The target was a globin from Nitrososphaerota.

Target sequence: MVEKIVSPAVFGGGSDFRNLLKDIEERYSEAFAELGPGVLQHFKHLIDCVDEFFNLLADPKTDFRVKLMDYAKIKSDVFELCRFYARWLGNPLMERLEAEIYGILEEAMDWWRQHLIGEMEGS

Starting minibinder: EEEEDELDEEEMKDFIAFVLRWQRRYKNDFGLEVIKDLINYYPDKADEILELLEEAIEEEEEE

The two are predicted to dock like this:
Amino acid sequence: MVEKIVSPAVFGGGSDFRNLLKDIEERYSEAFAELGPGVLQHFKHLIDCVDEFFNLLADPKTDFRVKLMDYAKIKSDVFELCRFYARWLGNPLMERLEAEIYGILEEAMDWWRQHLIGEMEGS
Amino acid sequence: EEEEDELDEEEMKDFIAFVLRWQRRYKNDFGLEVIKDLINYYPDKADEILELLEEAIEEEEEE
């Protein structure tokens, strides 16, 4: 009955979330690039920060309190970046970007809670 | 026509502080590239932006 579960007990690789994140990067980079190369680098670095958060989330040796604090931190970083750049790129575009990243973050957190609470028994 | 997107001094100060904190956290210099992009976008405010940048750097050094 139980299907083969994905990789061992950690959120390794997280290819589904990273693919979604890569897609976001590709769809929004041109807008940030119009403001300049530094602004584009800032946006790409936010993407890298979210990617690094996935590594933290997947590390079983990291205390859950550290994961929750970093989750709150990265959400704040996403919010502030989008809030500031909305002045130049527009509220609708930045609200959409924020919502897309938050959606991925929420799905990753849900996966982590299920993984932490349940065994590798399948969803 | 008075709807021109006037950059508020407080917003500019907050943005600069945000960029500097980000640069410090990750130990790179692209934050200064962002400030250069800001100056290019508002060249008539370059002196104000640089003054705010200097103030923000001094505040960061007080920790």
């Amino acid at each position: 009955m139980v299907e083969k579960i994905v990789s061992p007990a950690v959120f390794g690789g997280g290819s589904d979330f990273r693919n979604l994140l890569k897609d976001i990067e590709e769809r929004y980079s041109e807008a940030f690039a119009e403001l300049g190369p530094g602004v584009l680098q800032h946006f790409k670095h936010l993407i890298d920060c979210v990617d690094e958060f996935f590594n933290l989330l997947a590390d079983p040796k990291t205390d859950f309190r550290v994961k929750l604090m970093d989750y709150a931190k990265i959400k704040s970083d996403v919010f502030e970046l989008c809030r500031f750049y909305a002045r130049w790129l527009g509220n609708p575009l930045m609200e959409r970007l924020e919502a897309e990243i938050y959606g991925i973050l929420e799905e990753a957190m849900d996966w982590w809670r299920q993984h932490l609470i349940g065994e590798m028994e399948g969803s | 026509e008075e709807e021109e997107d006037e950059l508020d001094e407080e917003e500019m100060k907050d943005f600069i502080a945000f960029v500097l904190r980000w640069q410090r956290r990750y130990k790179n210099d692209f934050g200064l590239e962002v400030i250069k992009d800001l100056i290019n976008y508002y060249p008539d405010k370059a002196d104000e932006i640089l003054e705010l940048l200097e103030e923000a750097i001094e505040e960061e050094e007080e920790e």

All structures and outcomes here were computed from models of the binding interface, not measured.

Trial 1 changed the binder with D5P, E6K, F15G and F18E, and came out far behind the starting design in the prediction. Both phenylalanines sat on the binder's first helix, where F15 had rested against the target's F84, Y85 and W88, and F18 against its H42, E80, L81 and F84. In the binder's preceding loop, E6 had made a backbone hydrogen bond to target R87, which D5 only brushed. The variant could not be placed reliably. Replacing two aromatic rings with a gap and a charge was the likely cause, though the loop changes may have contributed.

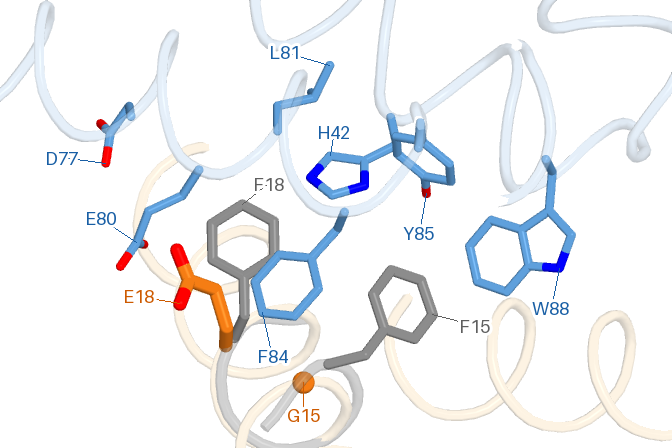
F18E and F15G are overlaid on the earlier pose near target H42, F84 and W88, with old side chains gray, new ones orange and target residues blue. In every panel, a dashed line is a polar contact in that particular model; the discussion ignores those that don't recur across predictions.

With E33A alone, in trial 2, the modelled interface deteriorated. This position on the binder's second helix only grazed target G38 and Q41 with either side chain, and binder R25 even gained a salt bridge to target D70. The contacts do not explain the loss.

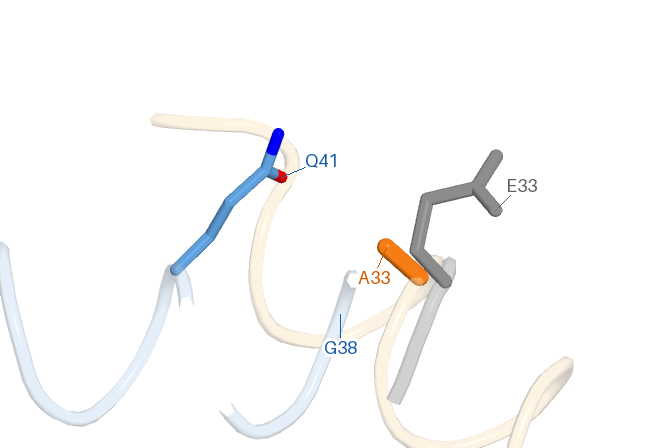
E33A is shown beside target G38 and Q41.

Trial 3 made Y26F, and predicted binding was greatly reduced. Binder Y26, on the first helix, had lain against target H45 and C49, and the variant had no dependable pose. Phenylalanine lacks only the hydroxyl, which suggests that this polar tip mattered.

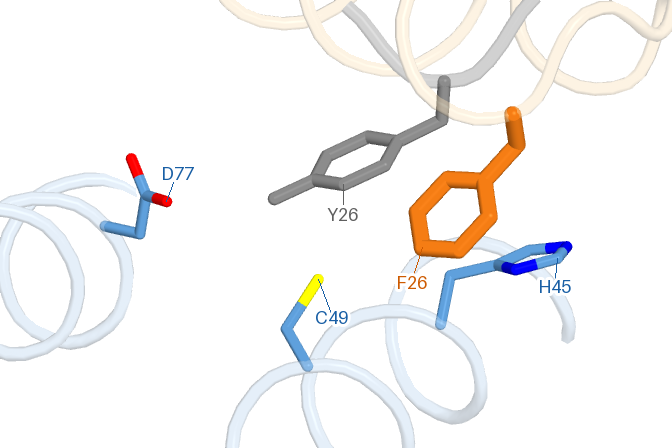
Y26F is shown with target H45, C49 and D77.

Trial 4 combined L7F, F15R, Y26L and L38I and fell far behind in the prediction. The binder's loop residue L7 had leaned on target R87, and its second-helix L38 on target W88. No convincing complex emerged. Plausibly, arginine at binder position 15 suited the target's aromatic patch poorly, and leucine at 26 supplied neither ring nor hydroxyl.

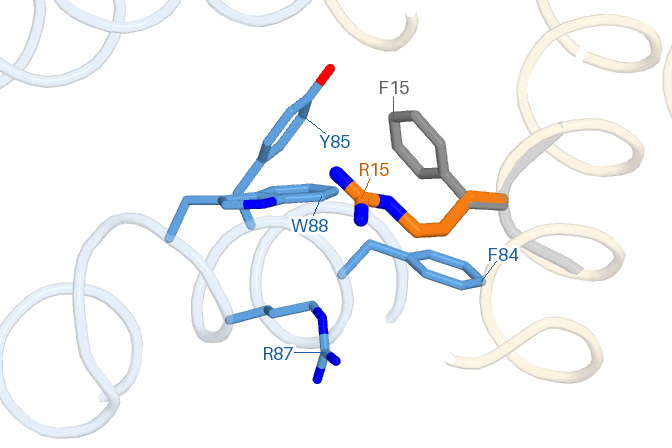
F15R is overlaid on the earlier pose beside target F84, Y85, R87 and W88.

A46K, in trial 5, came out ahead in the prediction and became the running best. Neither side chain at this position on the binder's third helix kept contact with the target, so the contacts offer no reason. A lysine might ease charge repulsion within such an acidic binder, but that is conjecture.

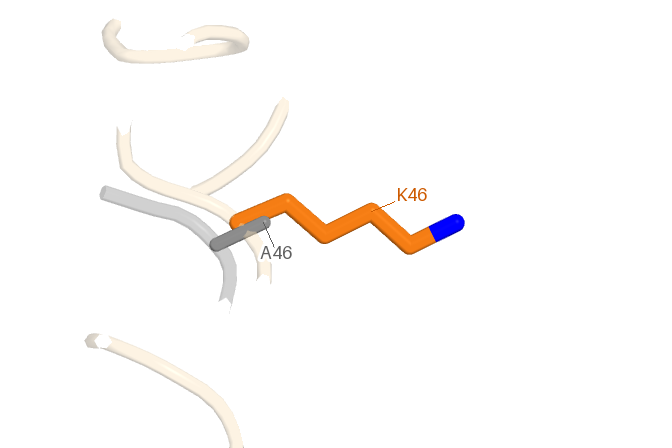
A46K is shown with no target residue near enough to draw.

Trial 6 added E11Y, F18L, W22H and E33H, and the modelled interface deteriorated sharply. On the binder's first helix, E11 had formed a salt bridge with target R87, while W22 had nestled against target H42, L46 and D77 and hydrogen-bonded to H45. The variant's placement was uncertain. Losing the charge pair while shrinking two central side chains probably removed too much of the contact surface.

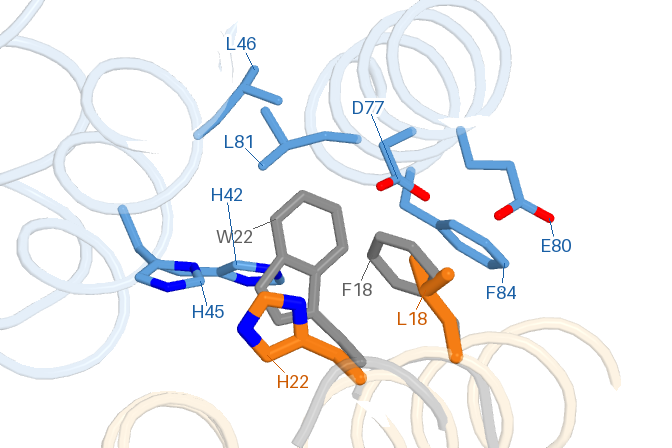
W22H and F18L are overlaid on the earlier pose among target H42, H45, D77 and F84.

Trial 7 introduced L7M, D14L, F30I and D44E. Predicted binding improved, and all four were carried forward. Binder M7 still lay against target R87 and W88, L14 against F84, and the second helix's I30 against Q41, H42 and H45. The binder's loop residue E44 made no lasting contact, while its D5 gained a salt bridge to target R87. Leucine should be a better neighbour for a phenyl ring than aspartate, and a better helix former, but no change was isolated.

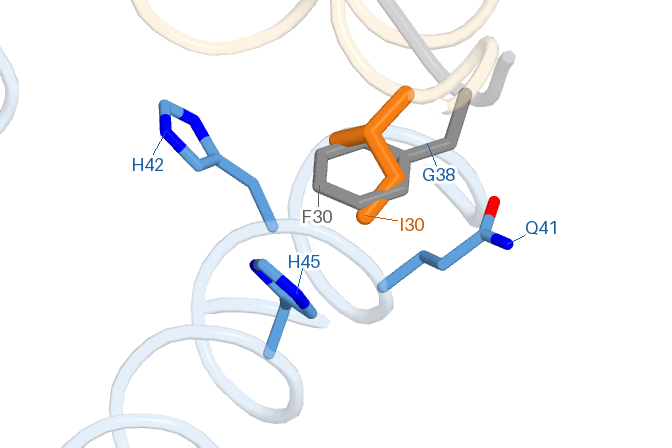
F30I is shown with target G38, Q41, H42 and H45.

In trial 8, M7L, L14F, F18Y and Y42F came out far behind the running best in the prediction. Binder L7 kept target R87 but no longer reached W88, and binder D5 lost its salt bridge. Binder F14 stayed on target F84, and Y18 hydrogen-bonded to the backbone of target L81. In the loop after the binder's second helix, F42 touched target W88 but could not make the tyrosine's hydrogen bond. A looser hold around W88 is one reasonable reading.

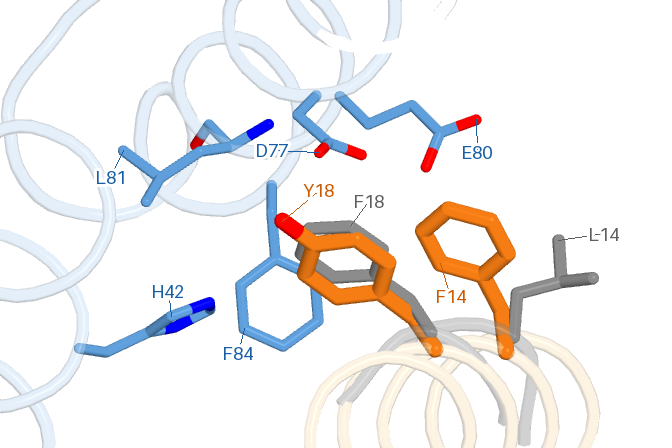
F18Y and L14F are shown with target H42, E80, L81 and F84.

Trial 9 made E11N, L14F, F18Y and L38P, and predicted binding dropped steeply. The binder had no clear position on the target. Asparagine lacks the charge that binder E11 had paired with target R87, and proline probably distorted the second helix where L38 had met target W88.

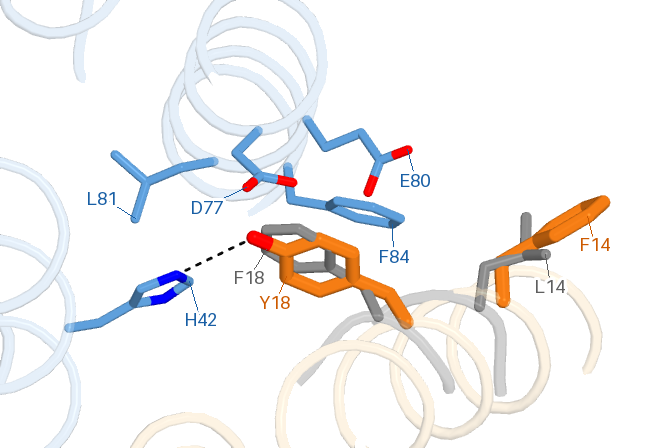
F18Y and L14F appear near target H42, D77, E80, L81 and F84.

F18L, W22F, Y26M and D37I, in trial 10, left the modelled interface much worse, with no trustworthy pose. In the running best, binder W22 hydrogen-bonded to target H45, Y26 to target D77, and the second helix's D37 to the backbone of target G38 and V39. None of their replacements has an equivalent polar group, so the variant likely lost all those bonds, along with aromatic surface.

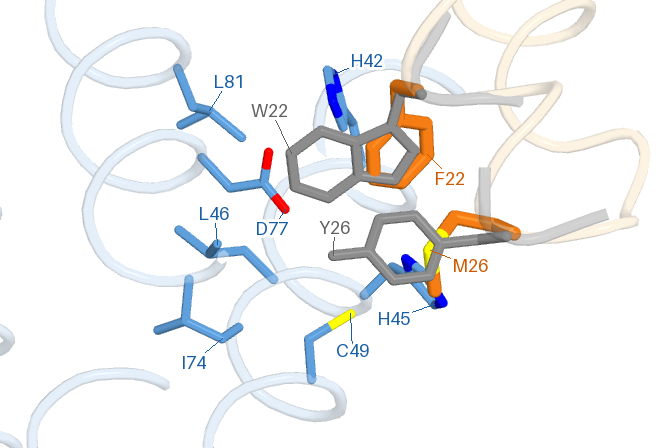
W22F and Y26M are overlaid on the earlier pose near target H42, H45, C49 and D77.

Trial 11, with E6H, E11R, F18W and I30A, came out far behind in the prediction. Binder R11 put a positive charge next to target R87, turning a salt bridge into a probable repulsion. Binder A30 reached target Q41 but no longer H42 or H45. Binder H6 stayed peripheral and W18 kept the phenylalanine's partners, but the salt bridge from binder R21 to target E80 disappeared. Any of these losses could have contributed.

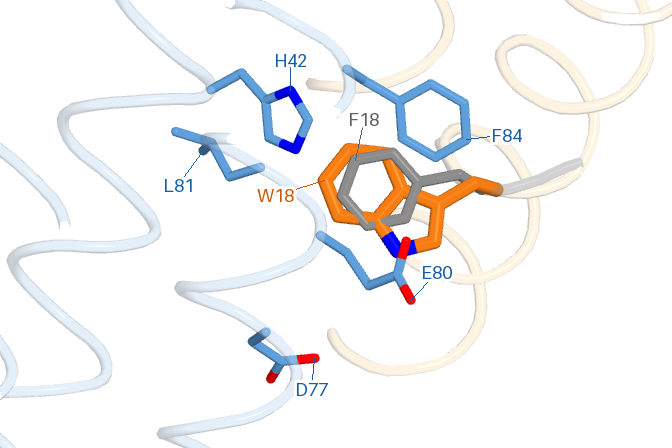
F18W is shown among target H42, D77, E80, L81 and F84.

The single change F15L, in trial 12, greatly reduced predicted binding. Phenylalanine had spanned target F84, Y85 and W88, whereas leucine reached only F84, and binder M7 also slipped off target R87. Being hydrophobic was apparently not enough here, since covering three aromatic residues seemed to need the broad ring.

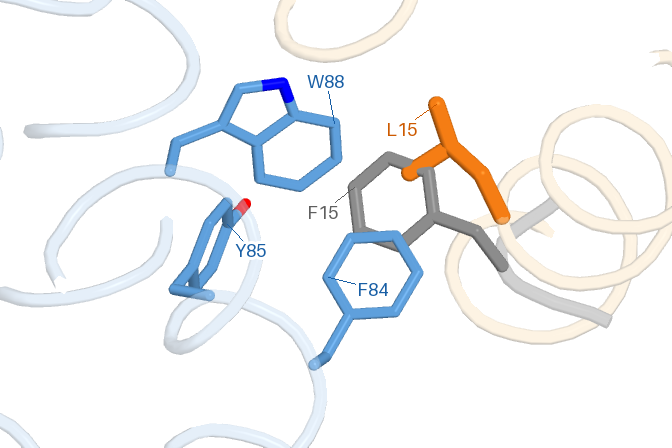
F15L is shown with target F84, Y85 and W88.

Trial 13 brought in M7I, V19M, Y26L and Y42E, and the modelled interface deteriorated badly. The complex could not be modelled with confidence. Binder V19, on the first helix, had only skimmed target H42, but binder Y26 and Y42 had hydrogen-bonded to target D77 and W88 respectively. Removing both tyrosines is a plausible cause, given the sensitivity of position 26 in trial 3.

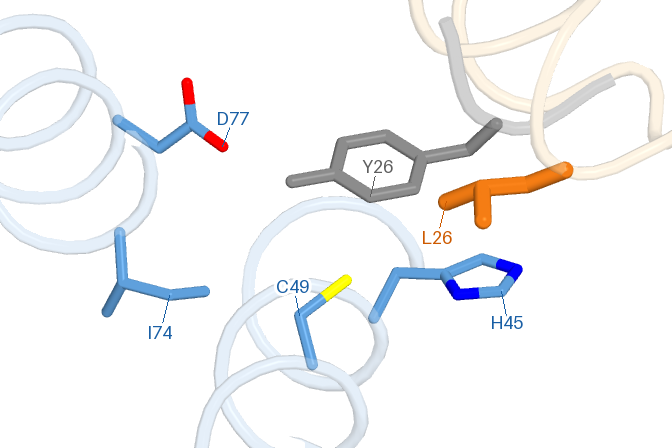
Y26L is shown near target H45, C49, I74 and D77.

With L14V, I30D, V34M and Y42F, trial 14 fell far behind in the prediction and gave no reliable pose. Binder I30 and V34 had both rested on target H42, with V34 also covering G38 and V39. A charge and a longer side chain may have fitted that surface poorly, and Y42F again removed the hydroxyl that bonded to target W88.

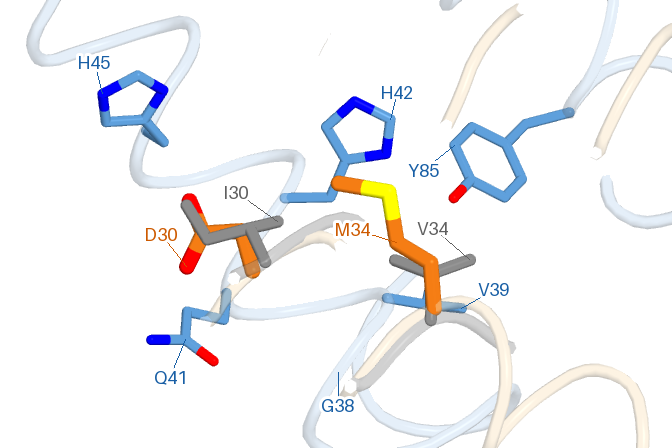
I30D and V34M are overlaid on the earlier pose by target G38, V39, Q41, H42 and H45.

Trial 15 combined L14F, F18Y and R25A. Predicted binding was essentially unchanged, and the running best stood. Binder R25, on the first helix, had formed a salt bridge with target D77, which alanine gave up, and the bridge from binder D5 to target R87 went too. Meanwhile binder F14 remained on target F84, Y18 hydrogen-bonded to target H42 and the L81 backbone, and Y26 gained a bond to target K73. Gains and losses may have cancelled. Because L14F and F18Y were tolerated here, the other changes in trials 8 and 9 look more suspect.

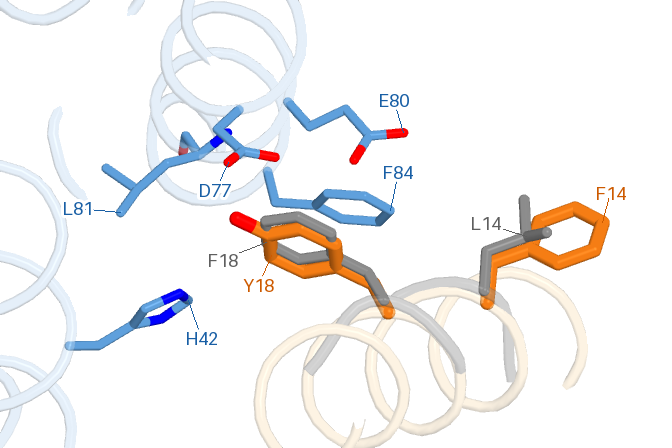
F18Y and L14F are drawn with target H42, E80, L81 and F84.

E6N, in trial 16, came out about level in the prediction and was not kept. Either residue only brushed target R87, and binder D5 lost its salt bridge to that arginine at no evident cost.

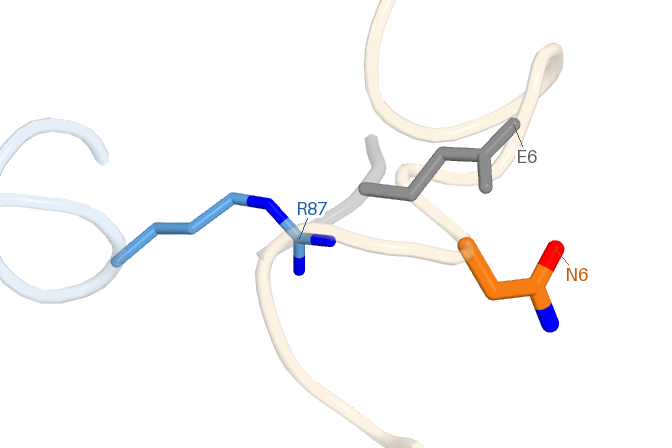
E6N is shown beside target R87.

Trial 17 made E6N, L20M and E33A. The modelled interface improved, and this became the running best. Binder N6 now made a backbone hydrogen bond to target R87, position 20 on the first helix stayed without a persistent contact, and A33 merely grazed target G38 and Q41. Alone, E6N had been neutral and E33A unfavorable, the latter in an earlier design. The gain could therefore reflect L20M or the combination, and the contacts do not settle which.

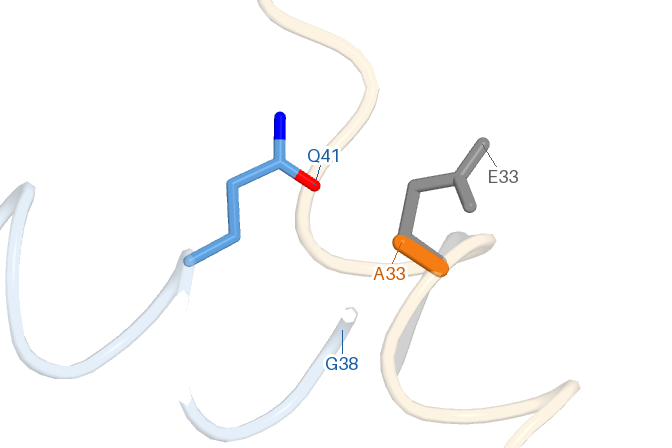
E33A is drawn near target G38 and Q41.

R24K, in trial 18, left predicted binding much the same and was not carried forward. Neither residue at this position on the binder's first helix steadily touched the target, and the charge was preserved, which probably explains the indifference.

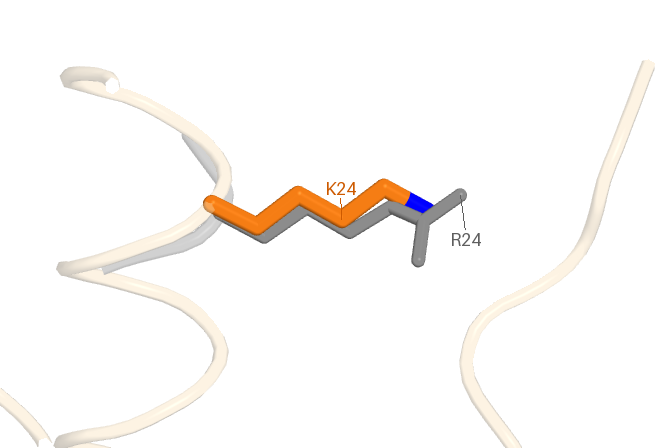
R24K is shown with no target residue close enough to draw.

The overall best was the design from trial 17, far ahead of the start in the prediction and with a confidently modelled interface. It carried E6N, L7M, D14L, L20M, F30I, E33A, D44E and A46K.

Final sequence: EEEEDNMDEEEMKLFIAFVMRWQRRYKNDIGLAVIKDLINYYPEKKDEILELLEEAIEEEEEE

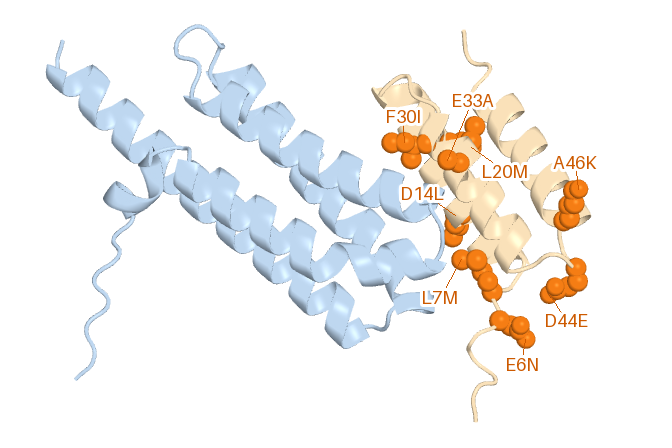
The final complex is shown with the target pale blue, the binder pale orange and the side chains that differ from the start as orange spheres.

For this target, the predictions favor an aromatic face on the binder's first helix: F15 across target F84, Y85 and W88, F18 between target H42 and F84, and W22 and Y26 hydrogen-bonding to target H45 and D77. Single changes support the ring at 15 and the hydroxyl at 26 most directly, while the rest is inferred from contacts and combined changes. Binder position 18 can accept tyrosine in some settings.

Around that core, the predictions favor hydrophobic binder residues at 14 against target F84, at 30 and 34 against target H42, and at 7, 38 and 41 against target W88. They also favor keeping the polar links from binder E11 to target R87, R21 to target E80, D37 to the target's G38 and V39 backbone, and Y42 to target W88. They argue against shrinking the central aromatics, stripping the tyrosine hydroxyls at 26 and 42, putting charges into the hydrophobic contacts, placing a positive residue at 11, or putting proline in the second helix.